The starting design was an antibody Fv that sat across the strands and an adjoining loop of its target, the Staphylococcus aureus UPF0349 protein SAUSA300_0842.

Target: MNPIVEFCLSNMAKGGDYVFNQLENDPDVDVLEYGCLTHCGICSAGLYALVNGDIVEGDSPEELLQNIYAHIKETWIF

Starting design: VH: QVQLVQSGAEVKKPGASVKVSCKAFGYTFTSNPIHWVRQAPGQGLEWVGWIITKKGSPNYAQKFQGRVTMTRDTSISTAYMELSRLRSDDTAVYYCARDGSFDRALDIWGQGTMVTVSS VL: DIQMTQSPSSVSASVGDRVTIACRASESVSSDVNWYQQRPGKAPQLLIYAASSLQSGVPSRFSGSGSGTDFTLTINSLQPEDFATYYCQQGDSYPYTFGGGTKLEIK

Computed backbone of the complex, before any changes:
């Protein structure tokens, strides 16, 4: 099973679309977009995504992408 | 409008397999995962699994691991669920449902497919 | 897996009554709880998503509340069409899981 990375509309508008597009080209990762991920109450100025349900943040699109792959490497058992 | 249309009822013997189809209308099929949920007569809802339709990546409930296969054909906007080595307690209505575009809710459901397993 | 415990399993009520149905998660699901209505012989239909958001076309007499582990569905001023079975479902983590259902019957 591929790791699942989830973005909301506000993340897509803040530069999350770059990260989404990079991950969409990776056949070993699944990406989904939702209007709301029910984490809108998280007080963060930065970009975030959910990686298998875990919050992963970054200060830039490039950093978020790095942090997503790092999280997958640290948590992927297989 | 947006809808999911499922294949017709099936009657099977124990040990056989069944393949249920779920055709999507009125939206971009690859934008939303498809879930499969079953309901035995007089019982509650039981999640079987889902498929991320874009890349065809399935995830199954542990109870069904090794007996269920979920696939899709993007050219005809159709998801499939195949359940093998059927037994009498697999008798249920099997629903497909769309994972919504706004949140993680099942916003559109198919009409259901009755699968009866009788010896 | 996150277990969803729904209560009561059934309730008898009259048209015009107010009914509250509870759902408890075995661990926090933040606000990612959905409610479905299933009329006899029909597929479930989404009523409430994200704990408290009303799905398009659902009457305002339905409302949802809660976060974390404790959630409620409230139906104000029951109508004849509201006699059905209601399910909660968590969408926070896979696998998605449903409550056992609450059957709402005419008294």

All structures and outcomes here were predicted, and none was tested experimentally. Numbering runs sequentially along each chain.

Heavy P33, W50 and I52 covered a hydrophobic patch formed by target I4 and L32, while heavy S57 hydrogen-bonded to target D30. Heavy K54 paired with target E24, and heavy K55 bonded to the target backbone at L23, E24, D26 and V29, around a helix end. In CDR-H3, D99 and R104 met target Y34, R104 also formed a salt bridge with target E6, and S101 and F102 bonded backbone to backbone with the target's G35–C36 stretch. Light D32 rested on target T38, and light Y94 reached target I4 and E6.

The first mutant changed heavy I to Y at position 52, F to L at 102 and R to L at 104, and ranked worse. It had no reliable pose, but leucine could not have kept the salt bridge to target E6.

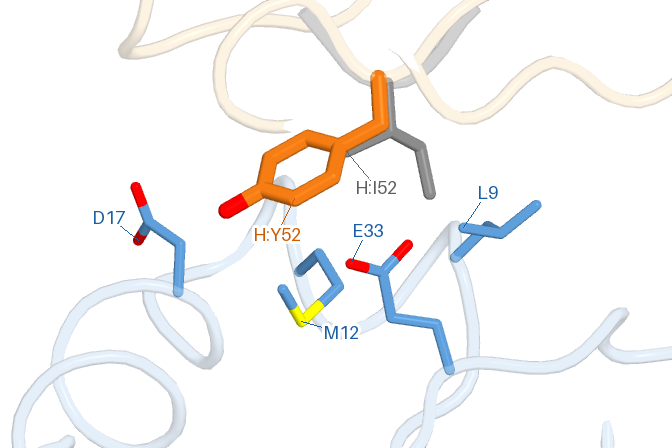
Heavy I to Y at position 52 near target L9, M12, D17 and E33, with the old binder overlaid on the new pose (old side chain gray, new orange, target blue). Dashes in these pictures mark polar contacts in a single prediction; only those that persist from model to model count as bonds in the text.

Swapping heavy K to R at position 55, heavy D to E at 103 and light D to R at 92 scored below the start. Placement was uncertain, though arginine may have fitted the helix end less neatly than lysine.

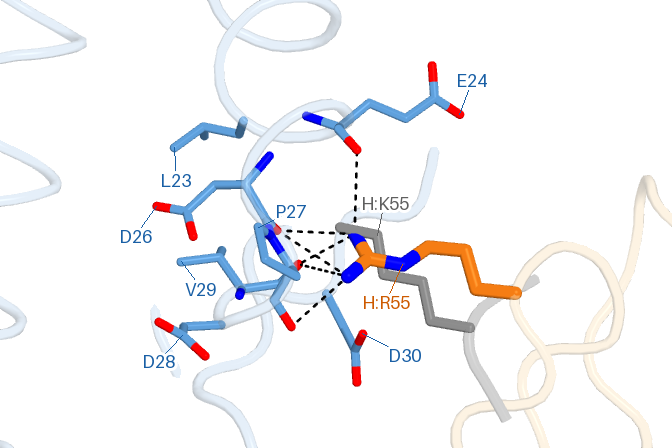
Heavy K to R at position 55, with target L23, E24, D26 and V29.

Heavy D to N at position 99, heavy F to Y at 102 and light S to G at 30 came out behind in the prediction. Neutralizing D99 may have disturbed its bond to target Y34, but no dependable pose showed this.

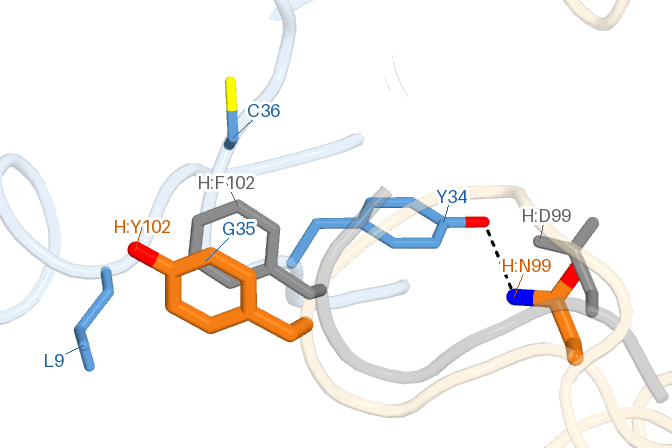
Heavy F to Y at position 102 and D to N at 99, near target Y34–C36.

The next mutant combined heavy F to Y at position 102, D to A at 103 and L to I at 106. It ranked better and became the current lead. Y102 kept phenylalanine's contacts with target G35 and C36, position 103 still only grazed the target, and 106 stayed clear, so these contacts left the gain unexplained.

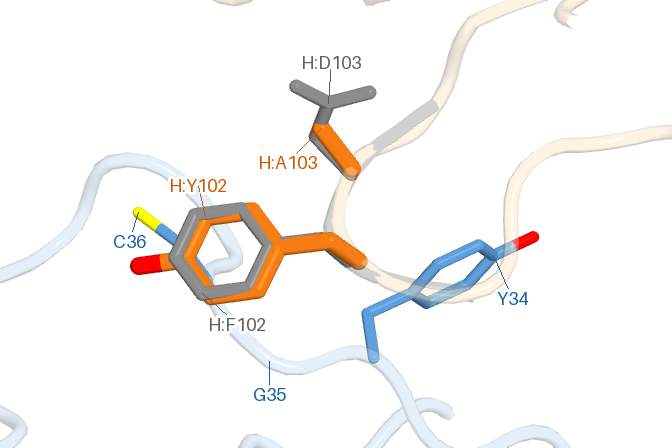
Heavy F to Y at position 102 and D to A at 103, beside target Y34–C36.

With heavy A to S at position 105, light S to L at 31 and light S to V at 93, predicted affinity was slightly higher, and all three were kept. Only light 31 made steady contact, where leucine perhaps offered target T38 more nonpolar surface than serine had.

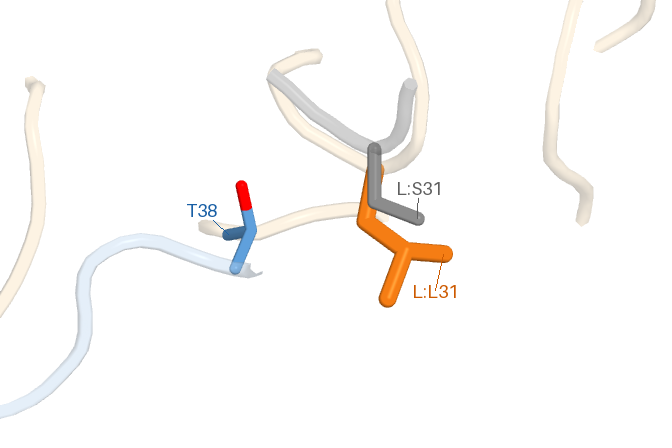
Light S to L at position 31, beside target T38.

Heavy Y to D at position 102 plus I to F at 106 ranked about level and was not adopted. Aspartate lost the ring's packing but retained the backbone bonds to target G35 and C36, suggesting that the main chain mattered most there. Light D92 gained a bond to target H39, which may have compensated too.

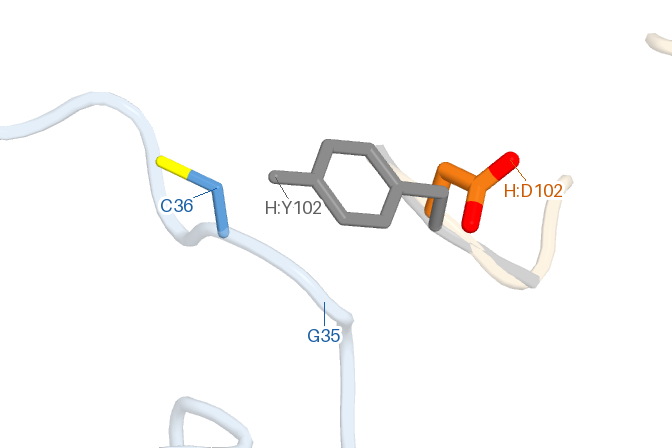
Heavy Y to D at position 102, with target G35 and C36.

Changing heavy W to Y at position 50, heavy I to R at 52 and light S to T at 30 scored far below the current lead. No trustworthy pose emerged. W50 and I52 had both covered target L32, a greasy surface probably ill suited to a charged arginine.

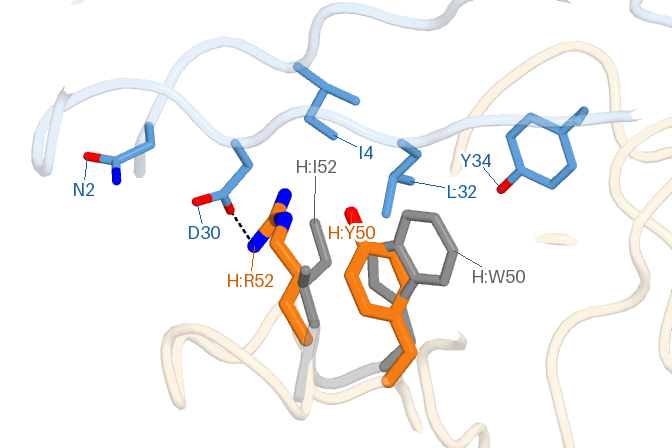
Heavy I to R at position 52 and W to Y at 50, near target I4, D30 and L32.

Heavy G to F at position 100, S to F at 101 and R to H at 104 were together predicted to weaken binding. F101 lay against target Y34, but histidine offered target E6 a hydrogen bond in place of a salt bridge, and heavy Y102 lost its backbone bond to target G35.

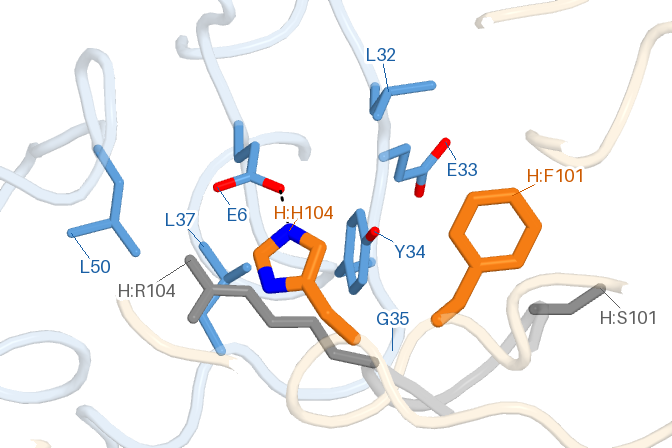
Heavy R to H at position 104 and S to F at 101, with target E6 and Y34.

Light G to A at position 91 and Y to M at 94 came out ahead in the prediction, giving a new current lead. Y94 had by then lost steady contact, M94 merely brushed target I4, and A91 held no contact. Heavy S101 regained its backbone bond to target G35, so the benefit may have been indirect.

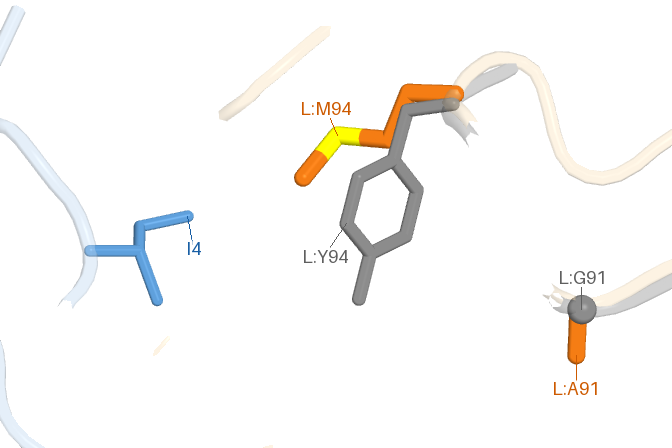
Light Y to M at position 94 and G to A at 91, near target I4.

A mutant with heavy D to W at position 99 and R to P at 104 ranked far worse. Both still touched target Y34, but the salt bridge to target E6 vanished, along with some backbone bonding to G35 and C36. Bulk and proline's rigidity may have distorted CDR-H3.

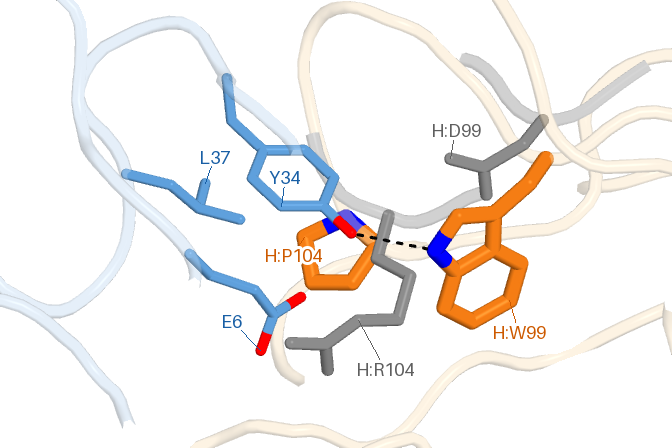
Heavy R to P at position 104 and D to W at 99, with target E6, Y34 and L37.

For heavy S to T at position 57 with R to G at 104, predicted affinity was much lower. Threonine preserved the bond to target D30, making glycine the likelier cause: it gave up target E6 and most contact with Y34. Heavy Y102 also lost its backbone bonds.

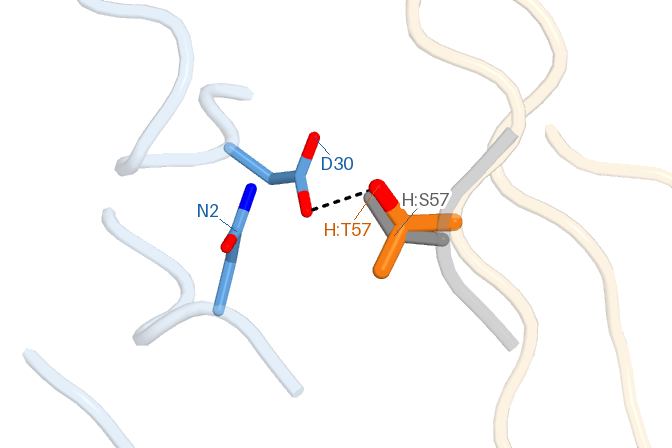
Heavy S to T at position 57, beside target N2 and D30.

Heavy K to R at position 54 and D to I at 99 finished far behind in the prediction. Arginine kept the salt bridge to target E24 and added a bond to the V31 backbone. Isoleucine, however, could not hydrogen-bond to target Y34, and the backbone pairing shifted from heavy Y102 to its neighbors.

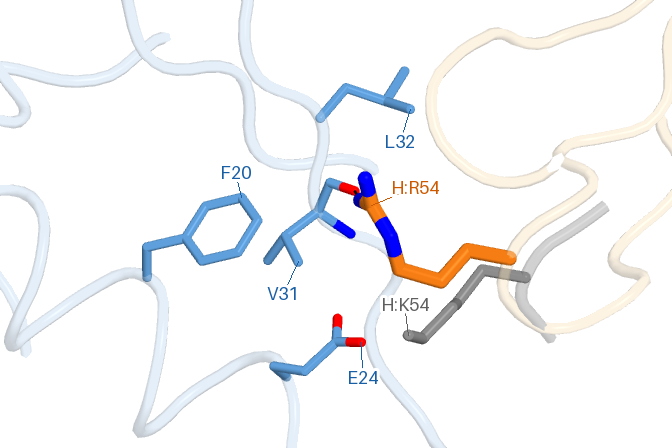
Heavy K to R at position 54, with target E24 and V31.

Swapping heavy A to I at position 103, light L to T at 31 and light A to S at 50 left the ranking essentially unchanged, and the current lead stayed. I103 picked up packing against target T38 as light 31 let go, possibly an even trade.

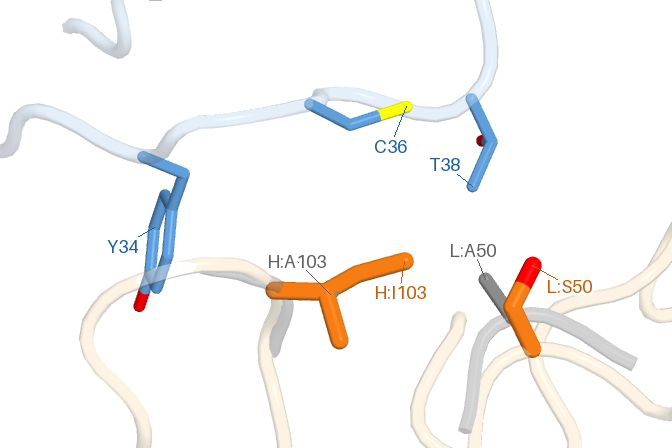
Heavy A to I at position 103 and light A to S at 50, near target Y34, C36 and T38.

Heavy K to L at position 55 with Y to N at 102 was predicted to weaken binding greatly. Leucine touched target P27 but had no amine to bond with the backbone at the helix end. N102 only skimmed the target loop, and light L31 and D32 lost contacts with target T38.

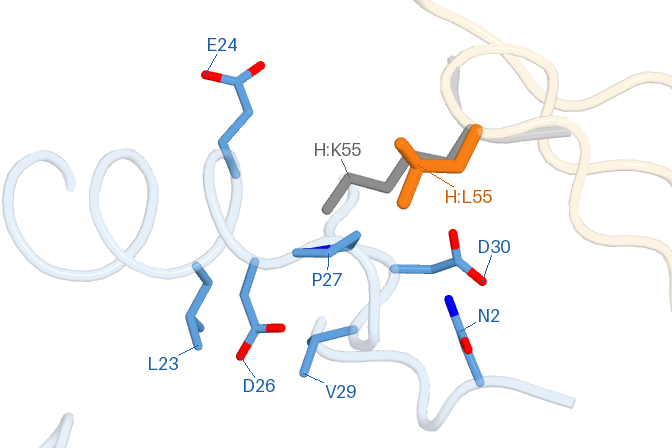
Heavy K to L at position 55, among target L23, E24, D26, P27 and V29.

Next came heavy D to A at position 99, Y to Q at 102 and R to V at 104, which scored far below the current lead. Glutamine held the backbone pairing, so the lost bond to target Y34 and salt bridge to E6 were more plausible causes.

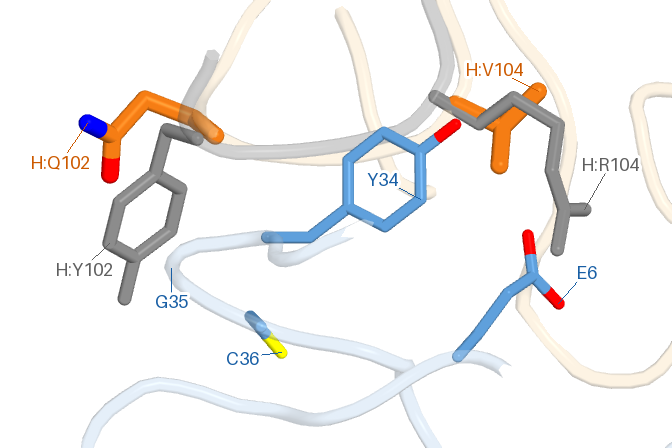
Heavy Y to Q at position 102 and R to V at 104, with target E6 and Y34–C36.

Heavy N to Y at position 59, heavy Y to N at 102 and light D to W at 32 roughly tied with the current lead and were not kept. Y59 leaned on target M1, while W32 traded a hydrogen bond to target T38 for added packing on L37. N102 kept its backbone bonds this time, pointing to leucine 55 as the earlier problem.

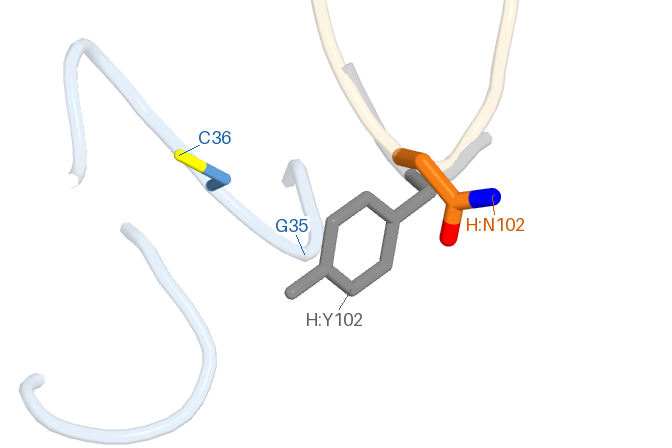
Heavy Y to N at position 102, beside target G35 and C36.

Changing heavy K to N at position 54 and K to E at 55 ranked far worse. The pose was unresolved, but glutamate would be expected to repel both target E24 and the backbone oxygens that lysine had engaged.

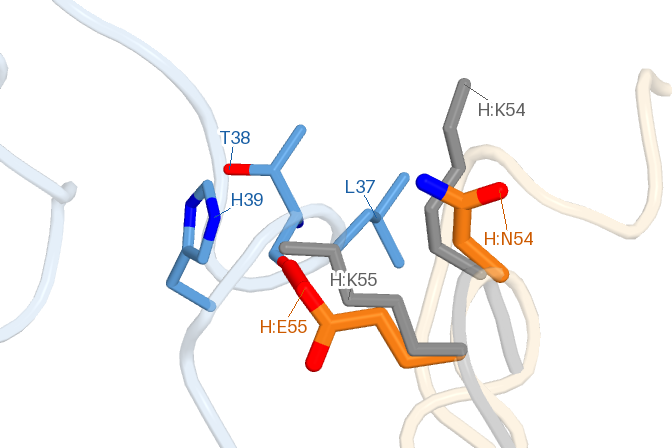
Heavy K to E at position 55 and K to N at 54, with the old binder overlaid on the new pose near target L37–H39.

With heavy S to T at position 57, heavy R to P at 104 and light D to F at 32, predicted affinity was far lower. T57 still bonded to target D30, and F32 covered target L37 and T38. The extra packing apparently could not replace arginine's salt bridge to target E6.

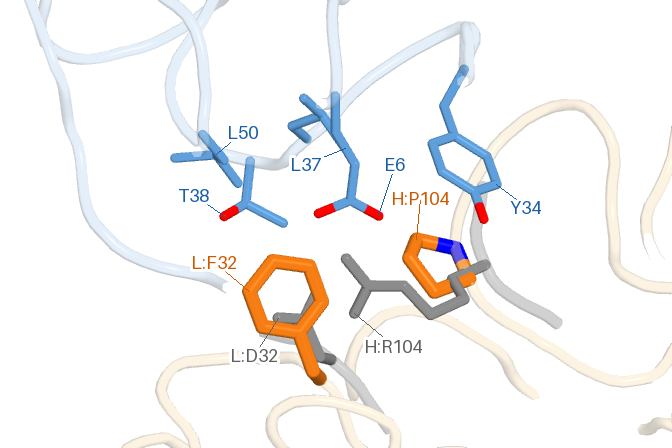
Light D to F at position 32 and heavy R to P at 104, with target E6, Y34, L37 and T38.

Heavy K to N at position 54 plus D to E at 99 came out far behind in the prediction. The salt bridge to target E24 became a hydrogen bond. Glutamate still bonded to target Y34 but brought its charge near target E6, probably unfavorably, and heavy Y102 lost its backbone pairing.

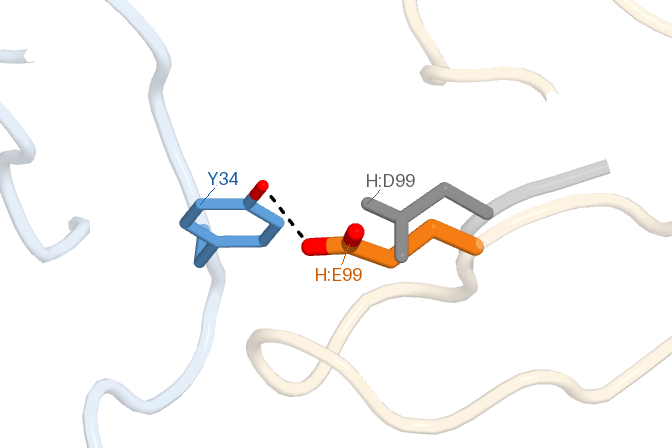
Heavy D to E at position 99, beside target Y34.

The best design overall was the ninth mutant, carrying heavy Y102, A103, S105 and I106 with light L31, A91, V93 and M94. It ranked far better than the start, and its interface was predicted with moderate confidence.

Final design: VH: QVQLVQSGAEVKKPGASVKVSCKAFGYTFTSNPIHWVRQAPGQGLEWVGWIITKKGSPNYAQKFQGRVTMTRDTSISTAYMELSRLRSDDTAVYYCARDGSYARSIDIWGQGTMVTVSS VL: DIQMTQSPSSVSASVGDRVTIACRASESVSLDVNWYQQRPGKAPQLLIYAASSLQSGVPSRFSGSGSGTDFTLTINSLQPEDFATYYCQQADVMPYTFGGGTKLEIK

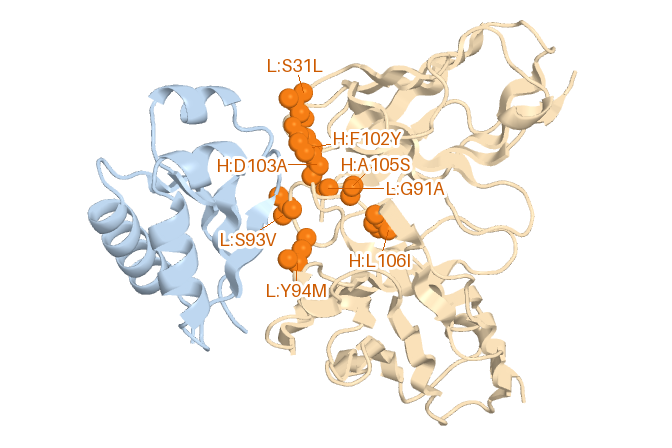
The final complex, with the target pale blue, the binder pale orange and side chains changed from the start as orange spheres.

Against this target, the predictions favored polar anchors around a hydrophobic patch: heavy K55 at the helix end, K54 at target E24, R104 at target E6, and the short acid D99 at target Y34. Heavy P33, W50 and I52 supplied nonpolar cover for target L32 and I4, with a small hydroxyl at heavy 57 for target D30. Every mutant that altered an anchor or I52 ranked worse, even with conservative swaps, although none tested a position alone.

Heavy 102 appeared to accept varied side chains provided its backbone stayed paired with target G35 and C36, and the rim around target T38 also tolerated change. The predictions favored tuning those positions and the lightly engaged parts of CDR-H3 and CDR-L3, while avoiding charge or bulk at heavy 52, an acid at heavy 55, and any trade of an anchor for more packing.